# A nanobody against a Bacteroides DUF1573 protein

The starting design is a nanobody set against a few strands and neighbouring loops of a DUF1573 domain-containing protein from Bacteroides.

Target sequence: MQNTKTSDICFTDTLHNFGTIPLSQPIDSFDFKFTNCGQKKLVILGVEVSCRCTKVYYSHAPIEPDKESFIRVIYDARGHQPEYFNKSIKVISNAKKDIVTLKISGNLQ

Starting nanobody: DVQLQASGGGSVQAGGSLRLSCVASQNIFSGFSLGWYRQVPGSQRERVALIVGTNIRYAGSVEGRFTISRDNAKNSIYLQMNNLKPEDSAVYYCRASDGTEYWGQGTQVTVSS

Numbering runs sequentially along each chain, without an antibody scheme. All structures and binding effects here, however plausible, are computed rather than measured.

The binder's CDR2 covers target Cys10, Thr35 and Cys37 and reaches target Asp8. Binder Tyr37 and Arg47, in the framework, join Arg95 of CDR3 around target Asp66. CDR3 also hydrogen-bonds to target Glu68, and CDR1 to target Lys33. Each mutant is built on, and compared with, the current lead, the best design so far.

## The rim near target Lys33 and Thr12

Binder Asp98, in CDR3, only grazes target Lys33. Is D98W a good or bad idea for binding?

Prediction: Good idea; affinity rises, and this mutant becomes the current lead. Trp98 packs on target Lys33, though binder Arg47 stops packing on target Asp66. The broad indole ring probably suits the lysine's hydrocarbon stem.

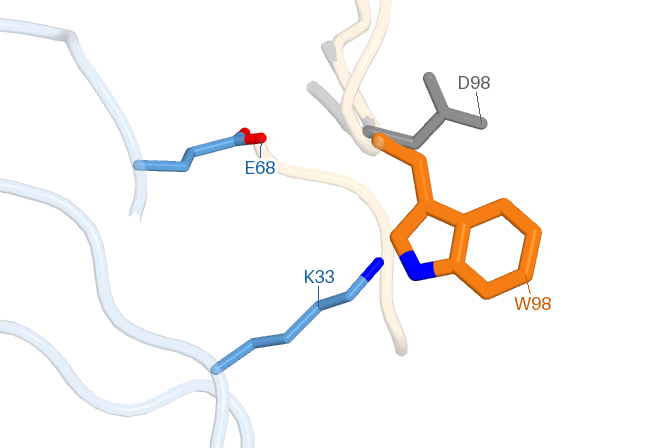
D98W beside target Lys33 and Glu68, with the old side chain gray, the new one orange and target residues blue. Each close-up shows one of several predicted models, with close polar atoms joined by dashes; the description keeps to bonds found in a majority of the models.

Binder Ser30, in CDR1, brushes target Thr12. Does S30T make a better, worse or equivalent binder?

Prediction: Equivalent, so the edit is not kept. Thr30 has no steady target contact, and its extra methyl seems to add nothing.

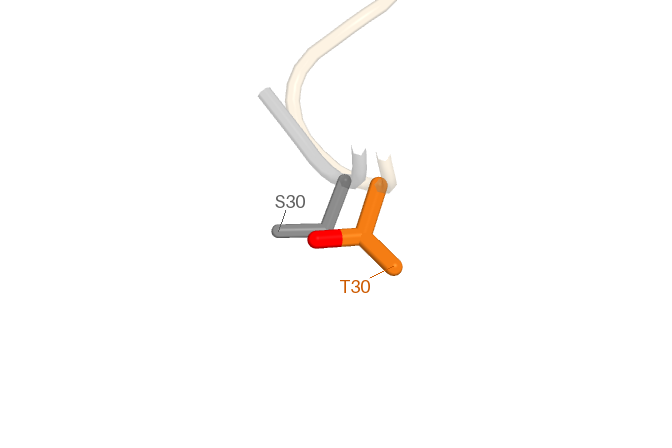
S30T, with no target residue near enough to draw.

## CDR2 and the patch around target Cys10

Binder Ser30 lies by target Thr12, while binder Asn55 packs on target Cys10 and hydrogen-bonds to the target's Phe11 backbone. With S30E/N55L, would the complex be more or less stable?

Prediction: Far less stable, with no reliable binding pose. Leucine cannot supply the amide's hydrogen bond, a plausible cause, but the two edits are not tested separately.

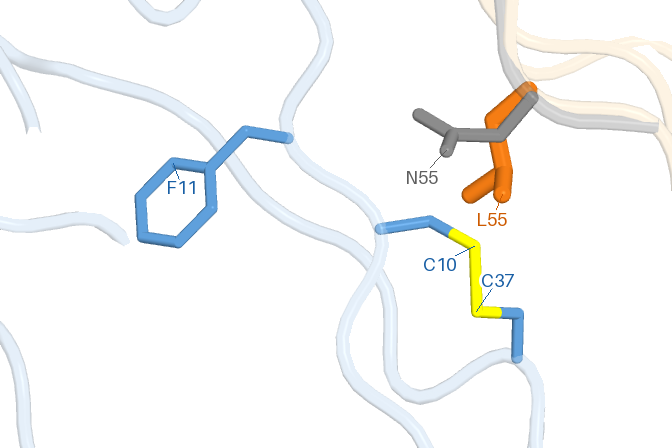
N55L overlaid on the lead's pose, with target Cys10, Phe11 and Cys37.

Binder Gly53, in CDR2, makes slight contact with target Thr12. Does the nanobody bind better with G53S?

Prediction: No, worse, although Ser53 packs on target Thr12 and hydrogen-bonds to its backbone. These contacts do not explain the loss; the loop may need glycine's backbone freedom.

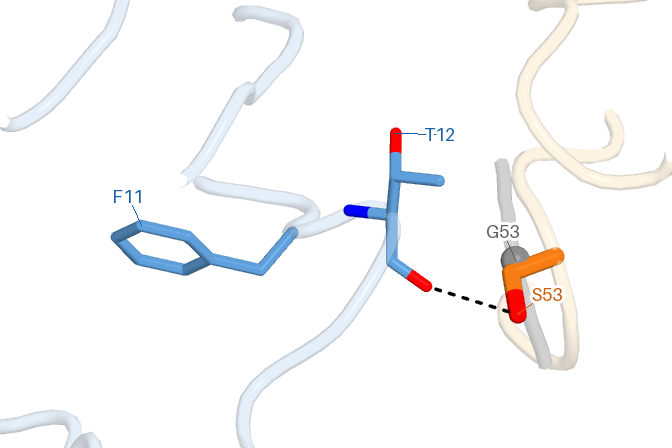
G53S with target Phe11 and Thr12.

Binder Arg57 forms a salt bridge with target Asp8 and packs on target Cys10 and Cys37. Is R57T a good or bad idea?

Prediction: Bad idea; binding drops sharply and the placement becomes uncertain. Threonine likely lacks both the charge for the aspartate and the length to cover the cysteines.

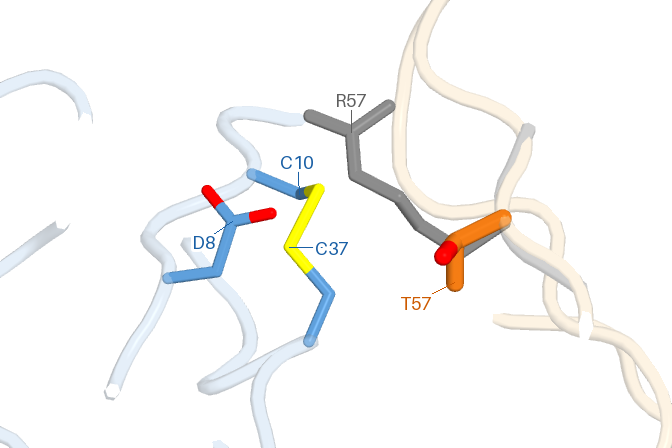
R57T overlaid on the lead's pose, with target Asp8, Cys10 and Cys37.

## CDR1 and the base of CDR2

Binder Ile28, in CDR1, has no lasting contact with the target. Is the I28V mutant better, worse or equivalent?

Prediction: A better binder, and now the current lead. Val28 also stays off the target, but binder Trp98 gains packing on target Glu68. The benefit may be indirect, through how the loops settle.

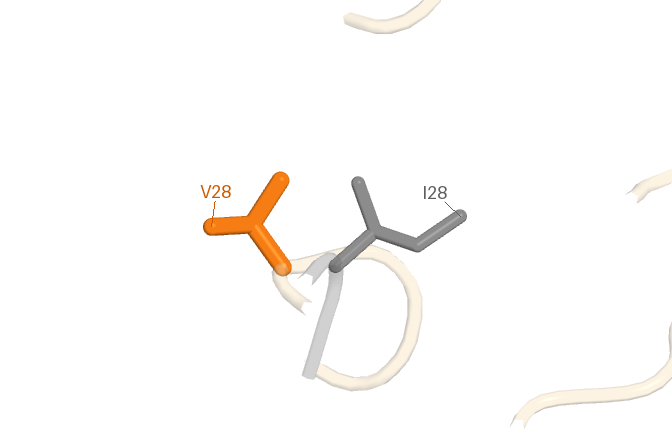
I28V, with no target residue within drawing range.

Binder Ser33, in CDR1, hydrogen-bonds to target Thr35 and Glu68. Would S33N make the complex more or less stable?

Prediction: Much less stable. Asn33 keeps both bonds, yet binder Arg95 loses its hydrogen bond to the target's Asp66 backbone. The larger side chain may disturb neighbours in a tight polar site.

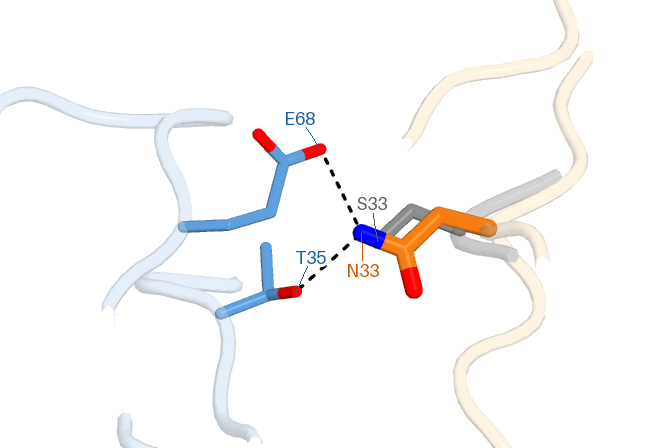
S33N with target Thr35 and Glu68.

Binder Ser30 skims target Thr12, and binder Leu50, in CDR2, packs on target Cys37. Does S30H/L50I improve binding?

Prediction: Yes, and both edits pass into the current lead. His30 makes no steady contact, while Ile50 lightly touches target Thr35, Cys37 and Asp66. Binder Arg47 gains a hydrogen bond to the target's Asn36 backbone. A subtle repacking may be responsible, but neither edit can be credited alone.

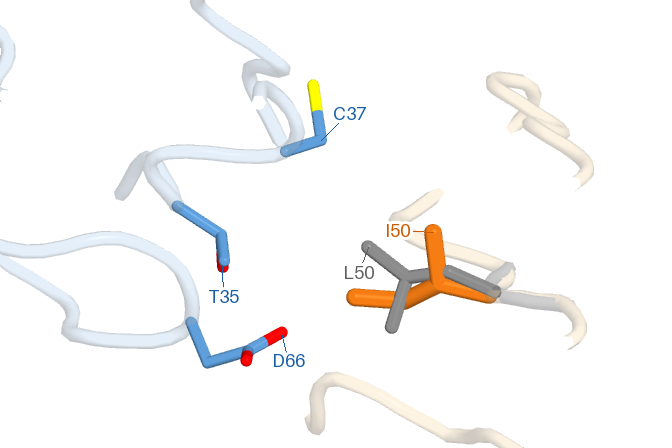
L50I with target Thr35, Cys37 and Asp66.

## Around the target's Asp66, Glu68 and Asp8

Binder Arg95, in CDR3, hydrogen-bonds to the backbone of target Asp66. Is R95K a good idea or a bad one?

Prediction: A bad one; affinity falls steeply. Lys95 keeps the positive charge but only grazes target Asp66. Arginine's reach and flat, hydrogen-bonding guanidinium group appear to matter beyond charge.

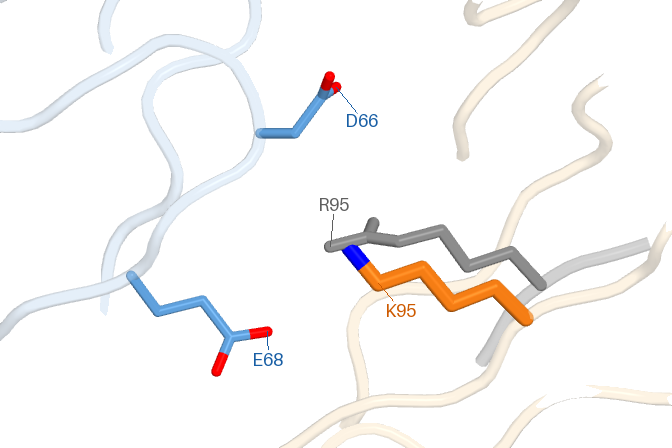
R95K with target Asp66 and Glu68.

R95F replaces the same arginine, the partner of the target's Asp66 backbone, with an aromatic ring. Better, worse or equivalent?

Prediction: A far worse binder, with no dependable pose. Phenylalanine's ring cannot donate the hydrogen bond and probably fits poorly beside acidic residues.

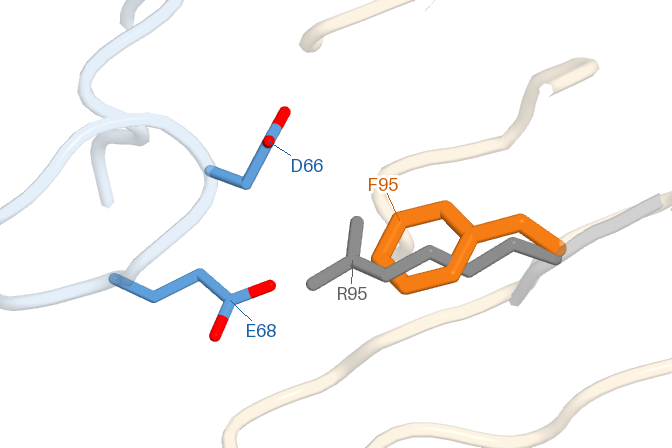
R95F overlaid on the lead's pose, with target Asp66 and Glu68.

R57V puts a small hydrophobic residue where the binder's arginine spans target Asp8, Cys10 and Cys37. Is the complex more or less stable?

Prediction: Far less stable, and no convincing pose emerges. Valine fares like threonine, which suggests that a short branched side chain, polar or not, cannot replace arginine's length and charge.

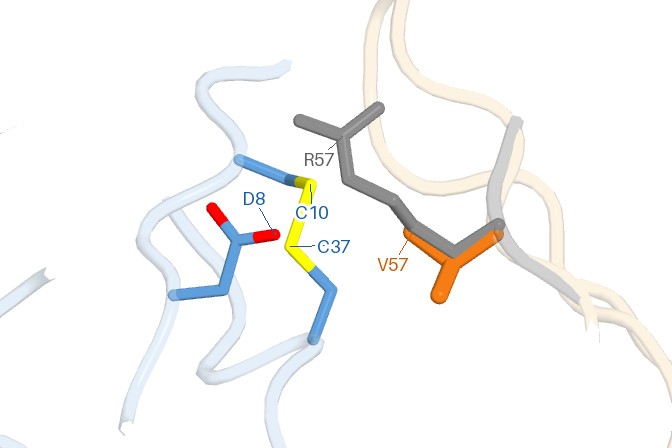
R57V overlaid on the lead's pose, with target Asp8, Cys10 and Cys37.

Binder Ser33 bonds to target Thr35 and Glu68, and binder Ile50 sits lightly against target Thr35, Cys37 and Asp66. Is binding better with S33D/I50R?

Prediction: No, much worse, and the nanobody's position is unresolved. Asp33 could repel target Glu68, and Arg50 could crowd the interface; either or both may be at fault.

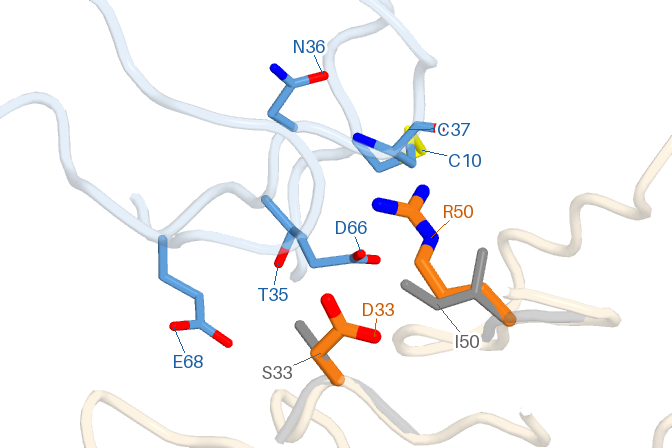
S33D/I50R overlaid on the lead's pose, with target Cys10, Thr35, Asn36, Cys37, Asp66 and Glu68.

R95Y offers a ring with a hydroxyl in place of the binder arginine that bonds to the target's Asp66 backbone. Good idea or bad?

Prediction: Bad idea; binding drops heavily, with no trustworthy pose. Tyrosine can donate a hydrogen bond, but, like lysine and phenylalanine, presumably cannot reproduce arginine's geometry.

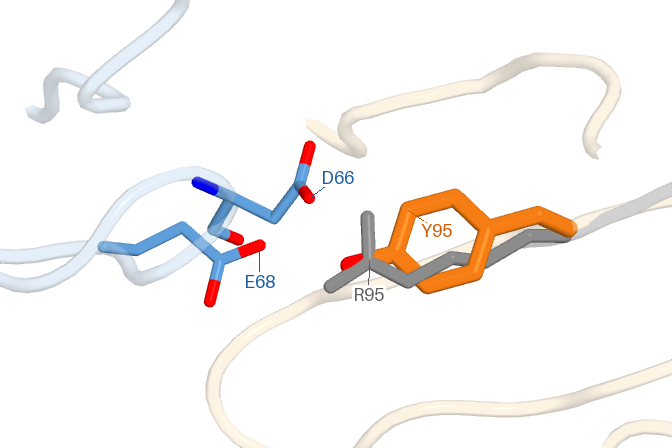
R95Y overlaid on the lead's pose, with target Asp66 and Glu68.

Binder Gly31 hydrogen-bonds through its backbone to target Lys33, and binder Ser33 engages target Thr35 and Glu68. Is G31Q/S33K better, worse or equivalent?

Prediction: Far worse, with no well-defined binding mode. Lysine might seem a match for target Glu68, but both edits add bulk where CDR1 lies close to the target. Crowding is plausible, though it cannot be pinned on either edit.

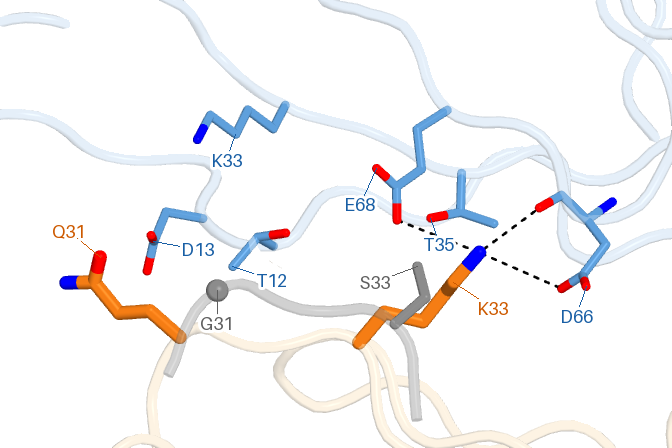
G31Q/S33K with target Thr12, Asp13, Lys33, Thr35, Asp66 and Glu68.

## Across the three loops

Binder Ile50 has light contacts with target Thr35, Cys37 and Asp66. Would I50V leave the complex more or less stable?

Prediction: Much less stable. Val50 brushes only target Cys37. Binder Gly31 also loses its bond to target Lys33, and binder Glu101 its salt bridge with target Lys67. Leucine and isoleucine may fill a space that helps seat the whole nanobody, and valine is one carbon short.

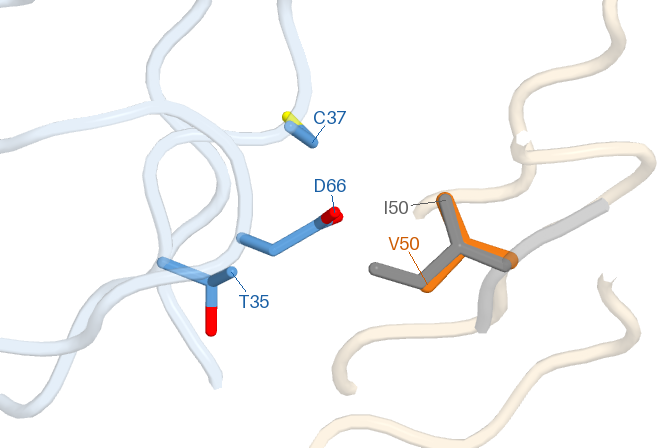
I50V with target Thr35, Cys37 and Asp66.

Binder Ser97, in CDR3, hydrogen-bonds to target Glu68. Does the nanobody bind better with S97H?

Prediction: No, far worse, and it cannot be placed with confidence. Histidine can form hydrogen bonds too, but its ring is probably too large for the space the hydroxyl occupies.

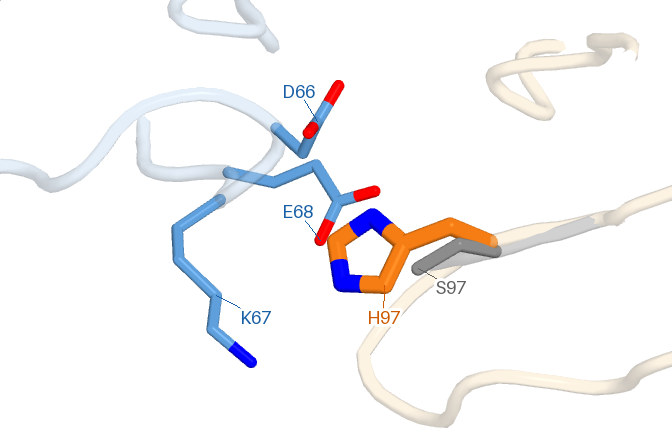
S97H overlaid on the lead's pose, with target Asp66, Lys67 and Glu68.

Binder Gly31 bonds to target Lys33, while binder Asn55 meets target Cys10 and the target's Phe11 backbone. Is G31W/N55L a good or bad idea?

Prediction: Bad idea; affinity falls a long way and no credible pose remains. Both mutants containing N55L fare poorly, which casts suspicion on the missing amide, though tryptophan's bulk could be enough here.

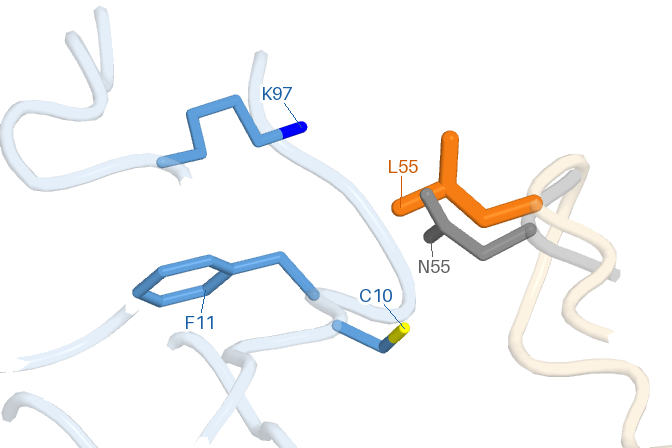
N55L with target Cys10, Phe11 and Lys97.

Binder Glu101, in CDR3, forms a salt bridge with target Lys67. Does E101D give a better, worse or equivalent binder?

Prediction: A worse binder. Asp101 has the same charge but hardly reaches target Lys67, probably because it is one methylene shorter.

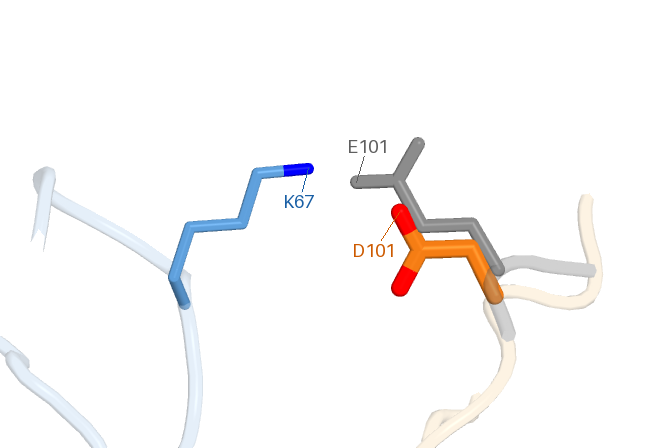
E101D with target Lys67.

## The whole interface

The best design overall carries I28V/S30H/L50I/D98W. It is predicted to bind far better than the starting nanobody, with moderate confidence in the modelled interface.

Final nanobody: DVQLQASGGGSVQAGGSLRLSCVASQNVFHGFSLGWYRQVPGSQRERVAIIVGTNIRYAGSVEGRFTISRDNAKNSIYLQMNNLKPEDSAVYYCRASWGTEYWGQGTQVTVSS

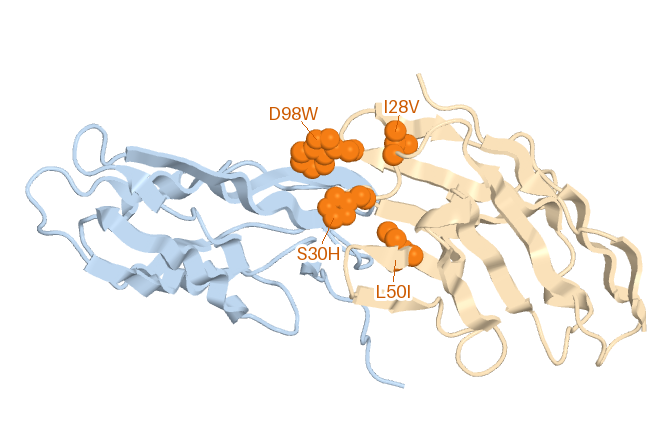
The final complex, with the target pale blue, the binder pale orange and side chains that differ from the start as orange spheres.

The predictions favor a binder that meets this target's acidic residues with well-placed hydrogen-bond donors. Binder Arg57 pairs with target Asp8 while covering target Cys10 and Cys37, and binder Arg95 holds the target's Asp66 backbone. Small serines at binder positions 33 and 97 serve target Glu68. Binder Tyr37, Arg47 and Val52 contribute contacts throughout, though no edit tests them.

For the target's lysines, the predictions favor tryptophan at binder position 98 against Lys33 and a full-length glutamate at binder position 101 for Lys67. They also favor a leucine-sized hydrophobic residue at binder position 50, glycine at 53 and, for reasons that appear indirect, valine at 28. Keeping binder Gly31 and Asn55 looks prudent, although they are changed only in double mutants.

The edits to avoid, on these predictions, are those that replace binder Arg57 or Arg95, enlarge Ser33 or Ser97, or shorten Ile50 or Glu101. Even conservative swaps can be costly here, since length and shape seem to matter as much as charge.